Q: Which surface of the target, a nucleotidyltransferase from Bacteroidota, does this 79-residue minibinder cover?

Target: MELVERNRDQLIELCVNHKVGQLYIFGSALTNQFNESSDMDFLVQFGRIDLLEYFDNYMDFKEQLETLFGRSVDLIENQAIKNPIFRRVIDREKQLIYERKSA

Starting binder: MSEEERLARRVVRLVGFMKTLWEQMEEYRKNRGSLRNREKFVQTLFLYIKAAKAFVQLVKENPDKAGFILKIAIEVLSQ

This is the structural model for those sequences.
């Protein structure tokens, strides 16, 4: 979480520029085992994006998160979670780090 | 950059990512014993299908360039 807070302004700008509705962090970044070699796991809900724009948007957002945090990023799109056991695990441990203001 | 160059870069990026996703799916498929790997396989498949739909739409929106797009896609997949 301190890594997120140190980069909060840039993170917000990335989220705004990539049509992010909500962004959550989960996994090892929320544990005491997180270190300089750890991946970061994010769960993203995008707003409305045209299909052709979606893929460029997803790839660029992921790459820019990796640059911002200096490590590999697992960027999970919220709608891709189909297993209810996995959904419950993520929903229990995730922390909201960005939410788009309505209007 | 020309319209043709912009299209080419988009195809390279999209098809390159599809190739990476395919390779990742095979890795997760080999280790399906863990819940994490099974979920990563599903996530990777979701992205792959979405990328494939984007590729189809790209061809549909550029019908006069379908041969050009295919040539680039084949080159990327052959690396």
């Amino acid at each position: 979480m301190e890594l997120v807070e140190r980069n909060r302004d840039q993170l917000i700008e990335l989220c705004v520029n990539h049509k992010v509705g909500q962004l959550y962090i989960f996994g090892s970044a929320l544990t005491n085992q997180f270190n300089e070699s750890s991946d970061m796991d994010f769960l993203v809900q995008f707003g409305r994006i045209d299909l052709l724009e979606y893929f460029d948007n997803y790839m660029d957002f992921k790459e820019q998160l990796e640059t911002l945090f200096g490590r590999s990023v697992d960027l999970i799109e919220n709608q891709a979670i189909k297993n209810p056991i996995f959904r419950r695990v993520i929903d229990r441990e995730k922390q909201l780090i960005y939410e788009r203001k309505s209007a | 950059m020309s319209e043709e160059e912009r299209l080419a870069r988009r195809v390279v990026r999209l098809v390159g990512f599809m190739k990476t996703l395919w390779e990742q799916m095979e890795e997760y498929r080999k280790n399906r014993g863990s819940l994490r790997n099974r979920e990563k396989f599903v996530q990777t498949l979701f992205l792959y299908i979405k990328a494939a739909k984007a590729f189809v739409q790209l061809v549909k929106e550029n019908p006069d360039k379908a041969g050009f797009i295919l040539k680039i896609a084949i080159e990327v997949l052959s690396q």

A: It covers a patch running from the target's helix around Phe55, across a strand that includes Ile76, to the helix bearing Phe86. The structures and outcomes described here all come from computer predictions of the interface, and none is measured.

Q: The first step is Gln43→Ile, in the binder's second helix. What happens?

A: Predicted affinity rises. The starting design has no reliable placement on the target, whereas this one settles with Ile43 against the target's Ile76 and Ala80. A branched hydrocarbon plausibly suits those nonpolar neighbors better than glutamine's long, flexible amide. Ile43 is carried forward.

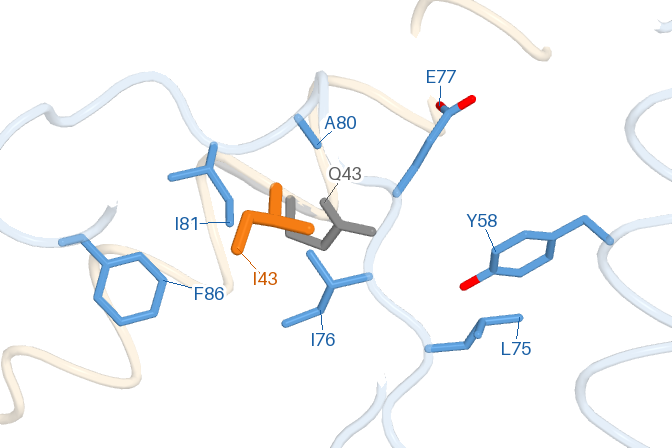
Gln43→Ile near the target's Ile76 and Ala80, with the old side chain gray, the new one orange and target residues blue. Throughout, dashed lines are the polar contacts of just the one model drawn; a bond that most other predictions lack is treated as absent in the text.

Q: What about Arg36→Ser with Leu47→Asp, in the same helix?

A: The pair is expected to hurt badly. Arg36 forms a salt bridge with the target's Asp41, and Leu47 rests against its Tyr58; after the substitutions, the binder's position is uncertain. Losing a charge pair and pressing a carboxylate against an aromatic ring could both be costly.

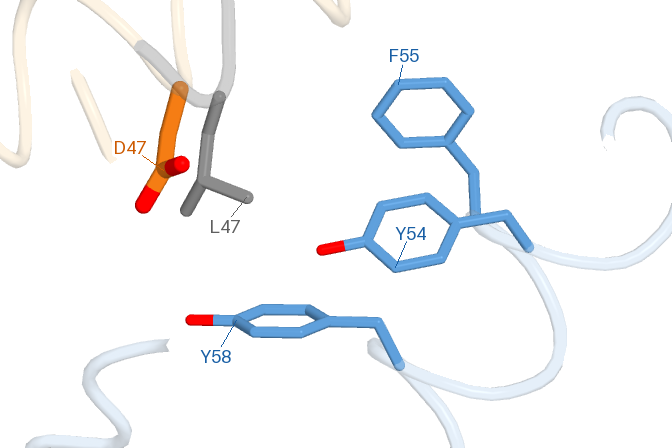
Leu47→Asp beside the target's Tyr54, Phe55 and Tyr58.

Q: And Lys50→Arg with Ala51→Glu, a turn further along?

A: Predicted affinity falls sharply. Lys50 lies along the target's Tyr54 and Phe55 and pairs with its Glu77, while Ala51 meets Phe55. The variant has no dependable docking. Arginine preserves the positive charge, so the new acid beside Phe55 is the likelier culprit, though neither is tested alone.

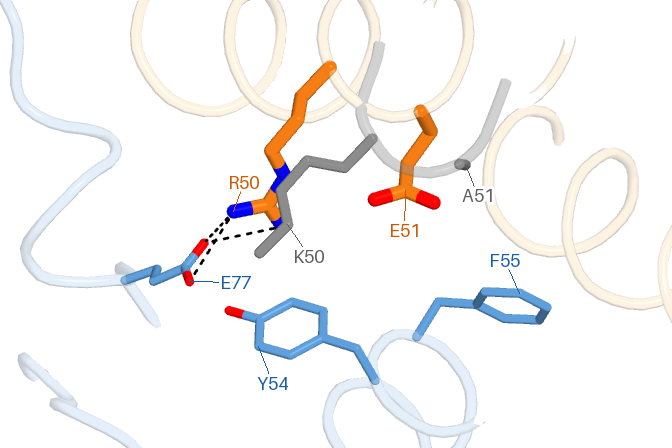
Lys50→Arg and Ala51→Glu with the target's Tyr54, Phe55 and Glu77.

Q: How does Arg13→Ala in the first helix fare alongside Glu39→Ala in the second?

A: The calculation strongly disfavors it and cannot place the binder reliably. Arg13 bridges to the target's Asp56 and Asp60 and leans on Met59. Glu39 hydrogen-bonds to the target's Asn83 and touches Phe86. Alanine offers neither charge nor reach, so both sites probably suffer.

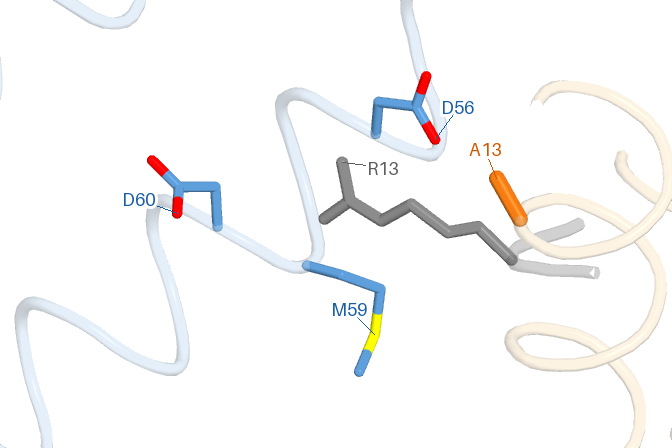
Arg13→Ala near the target's Asp56, Met59 and Asp60.

Q: Suppose Arg13→Ala comes with Arg36→Tyr instead?

A: This is predicted to bind more weakly, though the drop is smaller than in the previous step. The docking is again uncertain. Each substitution removes a positive charge facing target acids, Asp56 and Asp60 for Arg13 and Asp41 for Arg36, which may explain the loss.

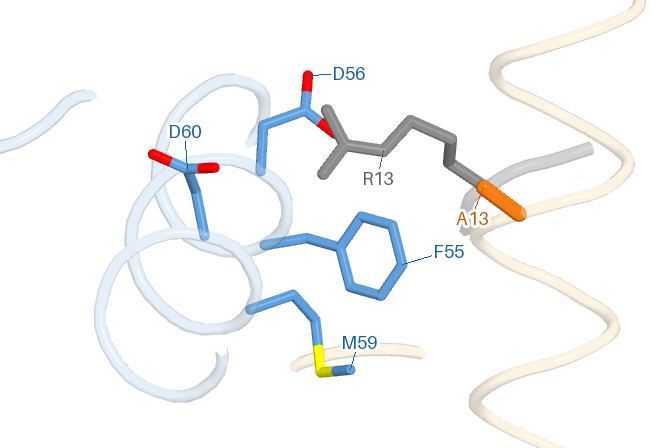
Arg13→Ala with the target's Phe55, Asp56, Met59 and Asp60.

Q: Next, Glu39→Lys and Leu58→Gln, both in the second helix?

A: Together they are predicted to destabilize the complex severely, leaving no trustworthy arrangement. Lysine reverses the charge beside the target's Asn83 and Phe86, and glutamine puts a polar group where the binder's Leu58 meets the target's Leu52. Either could spoil a partly nonpolar contact.

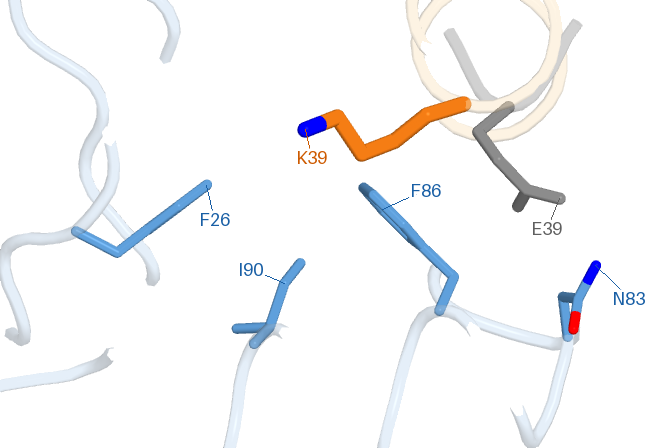
Glu39→Lys, laid onto the earlier design's pose, near the target's Asn83, Phe86 and Ile90.

Q: What do Arg10→Lys in the first helix and Lys53→Glu in the second do?

A: Predicted affinity hardly moves. Arg10 only grazes the target, whereas Lys10 forms salt bridges with its Glu53 and Asp56 and a hydrogen bond to the Leu52 backbone. Binder Arg13 also reaches the target's Glu63, and position 53 just brushes target Leu51 either way. Exposed charge pairs compete with water, perhaps explaining the lack of gain. Neither substitution is kept.

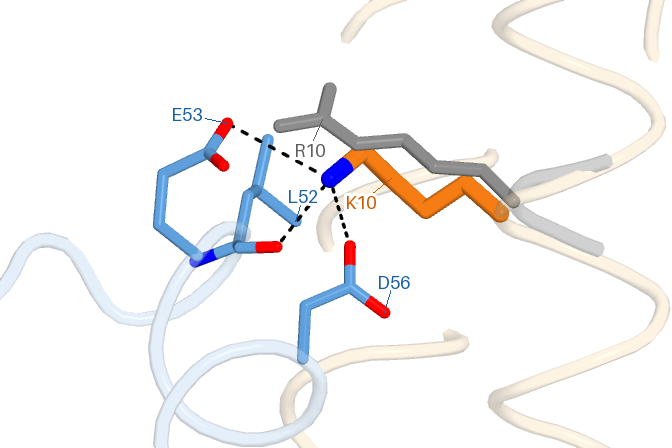
Arg10→Lys beside the target's Leu52, Glu53 and Asp56.

Q: And Phe17→Tyr in the first helix, together with Glu39→Gly?

A: The variant is predicted to bind far more weakly, with its placement in doubt. Phe17 nestles among the target's Phe55, Tyr58 and Met59, where an added hydroxyl might lack a partner. Glycine gives up the side chain facing the target's Asn83 and Phe86, and also tends to loosen helices.

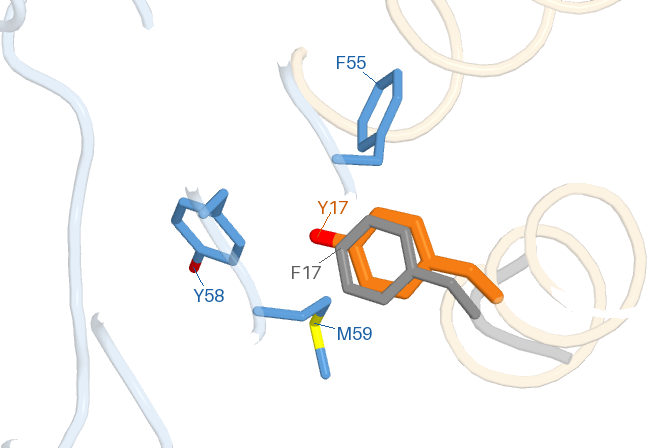
Phe17→Tyr among the target's Phe55, Tyr58 and Met59.

Q: Does Lys65→Tyr, in a binder loop, matter?

A: The calculation is essentially indifferent. Neither side chain makes lasting contact with the target. Small shifts elsewhere, such as binder Arg10 engaging the target's Leu52, bring no net benefit, so Lys65 stays.

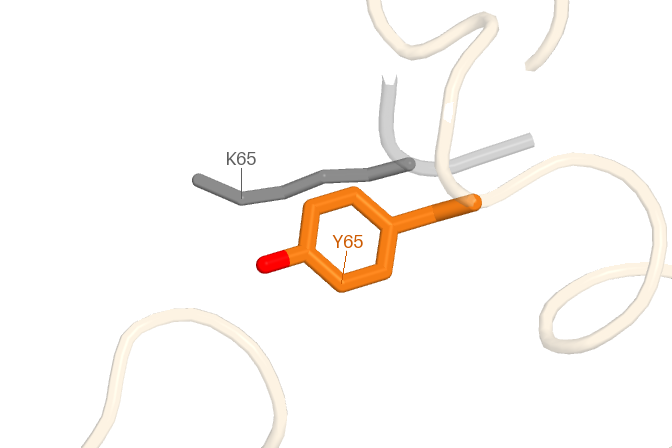
Lys65→Tyr, with no target residue close enough to draw.

Q: What of Arg13→Tyr with Ala54→Lys, in the first and second helices?

A: A large fall in affinity is predicted, and the binder no longer docks convincingly. Tyrosine cannot replace the salt bridges to the target's Asp56 and Asp60. Ala54 sits against the target's Leu51 and Phe55, where a long, charged lysine may fit poorly.

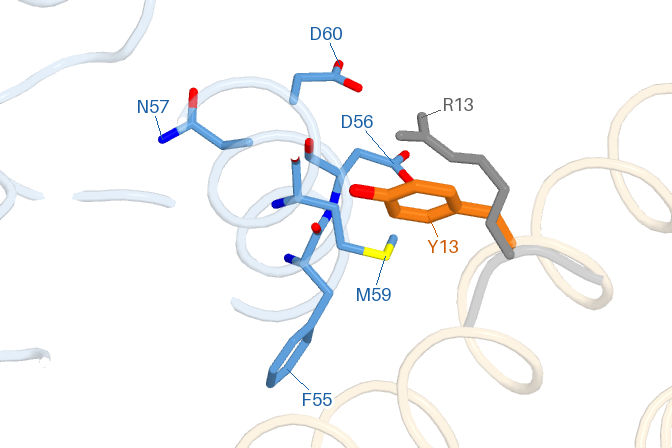
Arg13→Tyr, laid onto the earlier design's pose, near the target's Asp56, Met59 and Asp60.

Q: Now the second-helix neighbors Val42→Glu and Ile43→Asn?

A: They are predicted to stabilize the complex. Like isoleucine, Asn43 contacts the target's Ile76 and Ala80, but it adds hydrogen bonds to the backbone of Leu75 and Glu77. A short amide seems well matched to this strand's exposed backbone. Glu42 lightly touches the target's Ala80 and Lys82, where valine has no regular partner. Binder Leu35 gains target Phe86, while Arg13 loses Met59 and Asp60. The credit cannot be divided, and both substitutions join the best design so far.

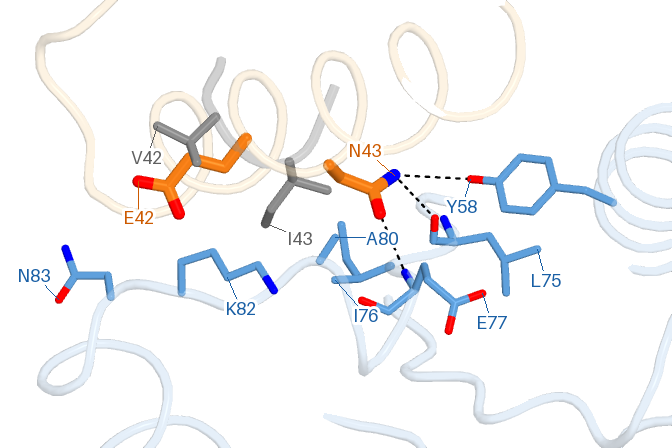
Ile43→Asn and Val42→Glu along the target's Leu75, Ile76, Glu77, Ala80 and Lys82.

Q: What follows from Leu14→Pro in the first helix with Asn43→Phe?

A: Predicted affinity falls steeply, and the docking becomes unreliable. Phenylalanine cannot make asparagine's hydrogen bonds to the target's strand and may be too bulky there. Proline replaces a leucine touching the target's Phe55 and could kink the helix, so the cause is ambiguous.

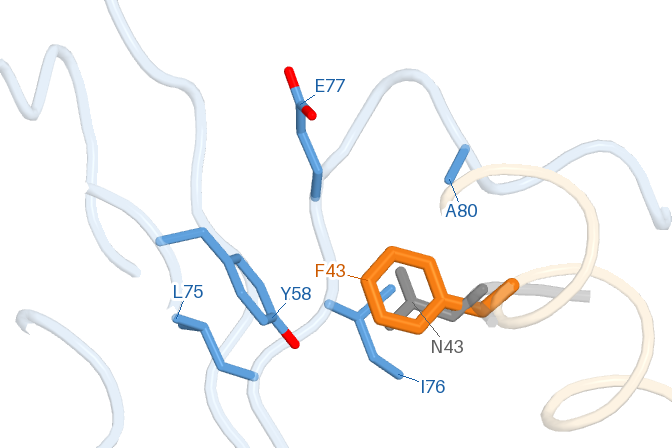
Asn43→Phe beside the target's Leu75, Ile76, Glu77 and Ala80.

Q: How about Arg9→Asp in the first helix and Ala51→Gln in the second?

A: The calculation favors the pair, and both are retained. Position 9 stays off the interface, and Gln51 touches the target's Phe55 as alanine does. Nearby, binder Leu21 gains Phe55 while Leu14 and Lys50 lose it. These contacts do not clearly explain the improvement. Position 51 evidently has room, so the earlier glutamate's problem, if any, may be its charge.

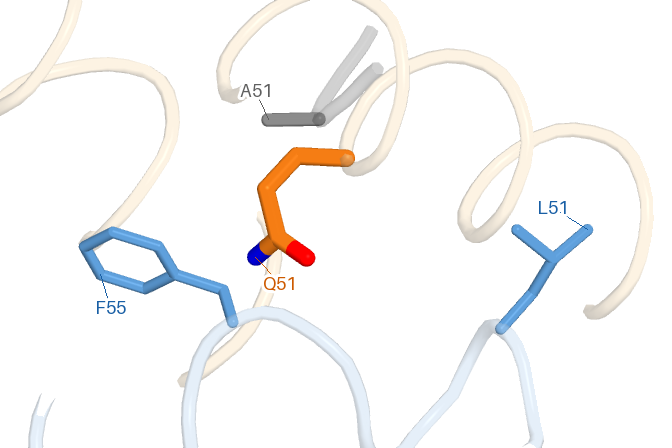
Ala51→Gln near the target's Leu51 and Phe55.

Q: And Glu39→Ile with Gln57→Leu, toward opposite ends of the second helix?

A: This design is predicted to bind more tightly. Glu39 by now touches only the target's Phe86, whereas Ile39 reaches Ile76, Phe86 and Ile90. Leu57 meets the target's Leu51 and Leu52, which glutamine does not steadily engage. Both plausibly bury nonpolar surface, and at 39 isoleucine supplies hydrophobic bulk that alanine, glycine and charged lysine lack. Binder Arg36 also gains a salt bridge to the target's Asp39. Both substitutions go forward.

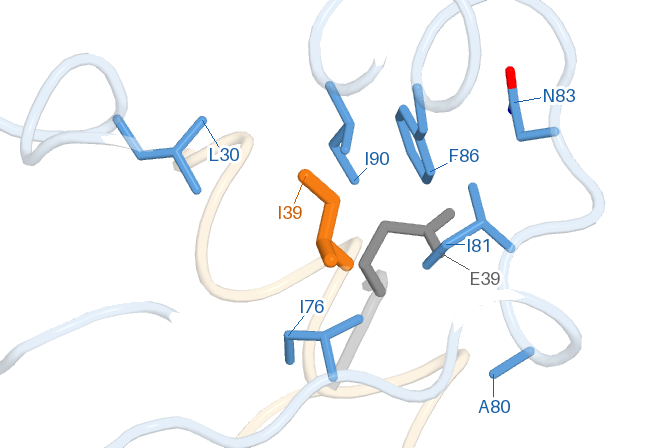
Glu39→Ile among the target's Ile76, Phe86 and Ile90.

Q: What happens with Leu47→Met and Leu57→Gln in that helix?

A: Predicted affinity is about level, so both leucines stay. Met47 keeps leucine's contacts with the target's Phe55, Tyr58 and Glu77 and adds Tyr54. Gln57 holds the target's Leu51 but loses Leu52. Either the effects cancel, or Leu57 contributes little and Ile39 matters more.

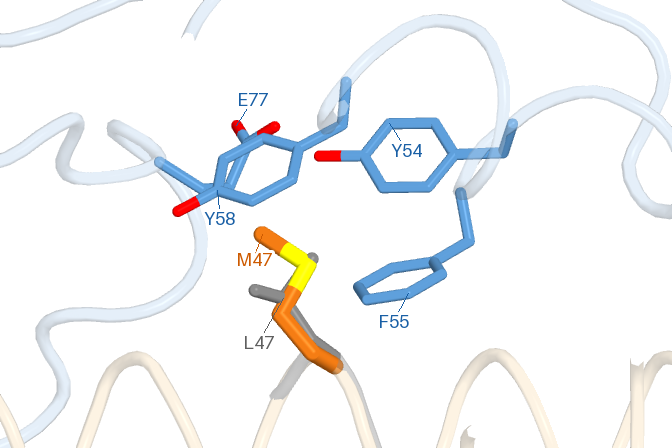
Leu47→Met against the target's Tyr54, Phe55, Tyr58 and Glu77.

Q: And Leu47→Tyr alone?

A: It is expected neither to help nor to hurt appreciably. Tyrosine adds contact with the target's Tyr54 and a hydrogen bond to Glu77, while binder Asn43 loses touch with Ala80. The site appears to accept various large, uncharged side chains. Leu47 remains.

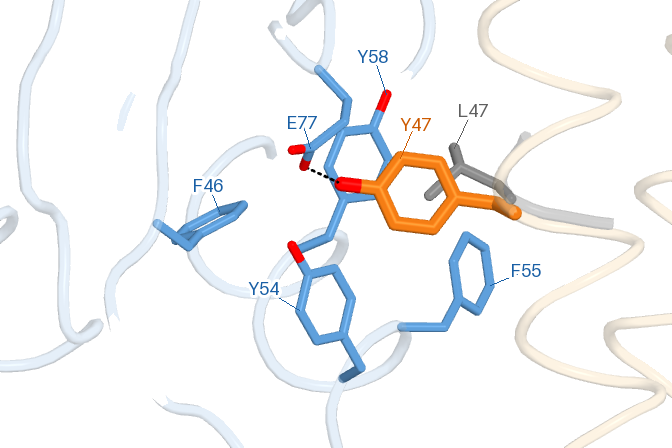
Leu47→Tyr with the target's Tyr54, Phe55, Tyr58 and Glu77.

Q: What does Gly67→Asp, in the binder's third helix, do?

A: It leaves the predicted stability of the complex much as it is. Neither residue engages the target, probably leaving the new charge in solvent. The substitution is not adopted.

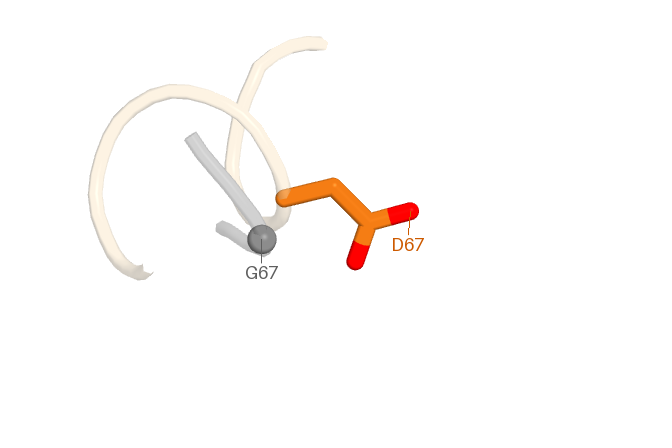
Gly67→Asp, with no target residue near enough to show.

Q: What about Phe46→Met with Leu47→Ala, in the middle of the second helix?

A: The calculation heavily disfavors them. Met46 preserves phenylalanine's contacts with the target's Glu77, Gln79 and Ala80, but Ala47 keeps only Phe55, losing Tyr58 and Glu77. A new salt bridge from binder Lys50 to that Glu77 does not compensate. A gap left by alanine is the likeliest cause, although losing the ring at 46 may contribute.

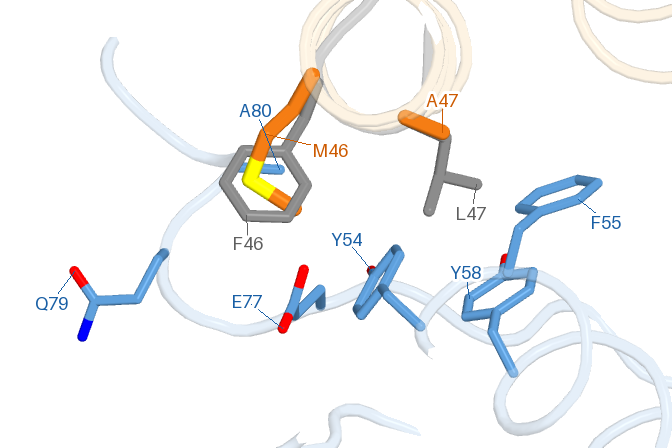
Phe46→Met and Leu47→Ala near the target's Phe55, Tyr58, Glu77, Gln79 and Ala80.

Q: Which design comes out best overall?

A: The one carrying Arg9→Asp, Glu39→Ile, Val42→Glu, Gln43→Asn, Ala51→Gln and Gln57→Leu. It is predicted to bind far more tightly than the start, with a confidently modelled interface.

Final binder: MSEEERLADRVVRLVGFMKTLWEQMEEYRKNRGSLRNRIKFENTLFLYIKQAKAFVLLVKENPDKAGFILKIAIEVLSQ

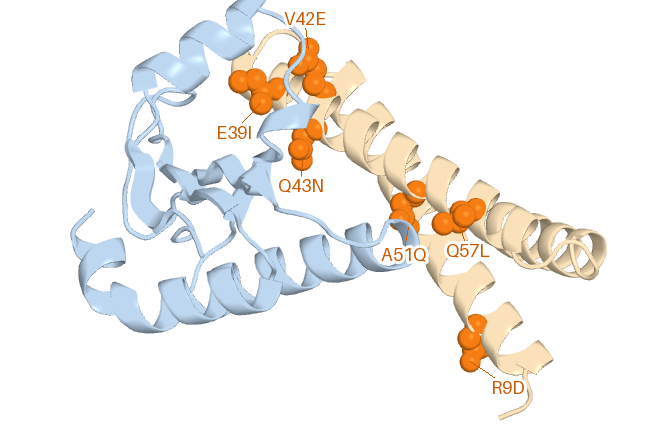
The final complex, with the target pale blue, the binder pale orange and side chains that differ from the start as orange spheres.

Q: So what does this target want from a binder?

A: The predictions favor a second helix that covers two hydrophobic patches and hydrogen-bonds to the strand between them. At one patch, binder position 47 wants a large, uncharged side chain (leucine, methionine or tyrosine) against the target's Phe55 and Tyr58, with Phe17, Leu21 and Gln51 also around Phe55. At the other, Ile39 and Leu35 cover the target's Phe86 and its neighbors. Between them, the favored design has Asn43 bonding to the backbone of target Leu75 and Glu77, Glu42 to that of Lys82 and Asn83, and Phe46 resting on Ala80.

Positive charges suit the acidic rim, with binder Arg13 facing the target's Asp56, Arg36 facing Asp39, Asp41 and Asp74, and Lys40 facing Asp74. Additional salt bridges do not necessarily raise predicted affinity, nor do the substitutions at the distant positions 65 and 67.

The calculations argue against stripping those arginines, shrinking 39 or 47, placing charges against the hydrophobic patches, putting a bulky ring at 43, or introducing proline or glycine into the contacting helices. These warnings come from paired substitutions, so each is an inference.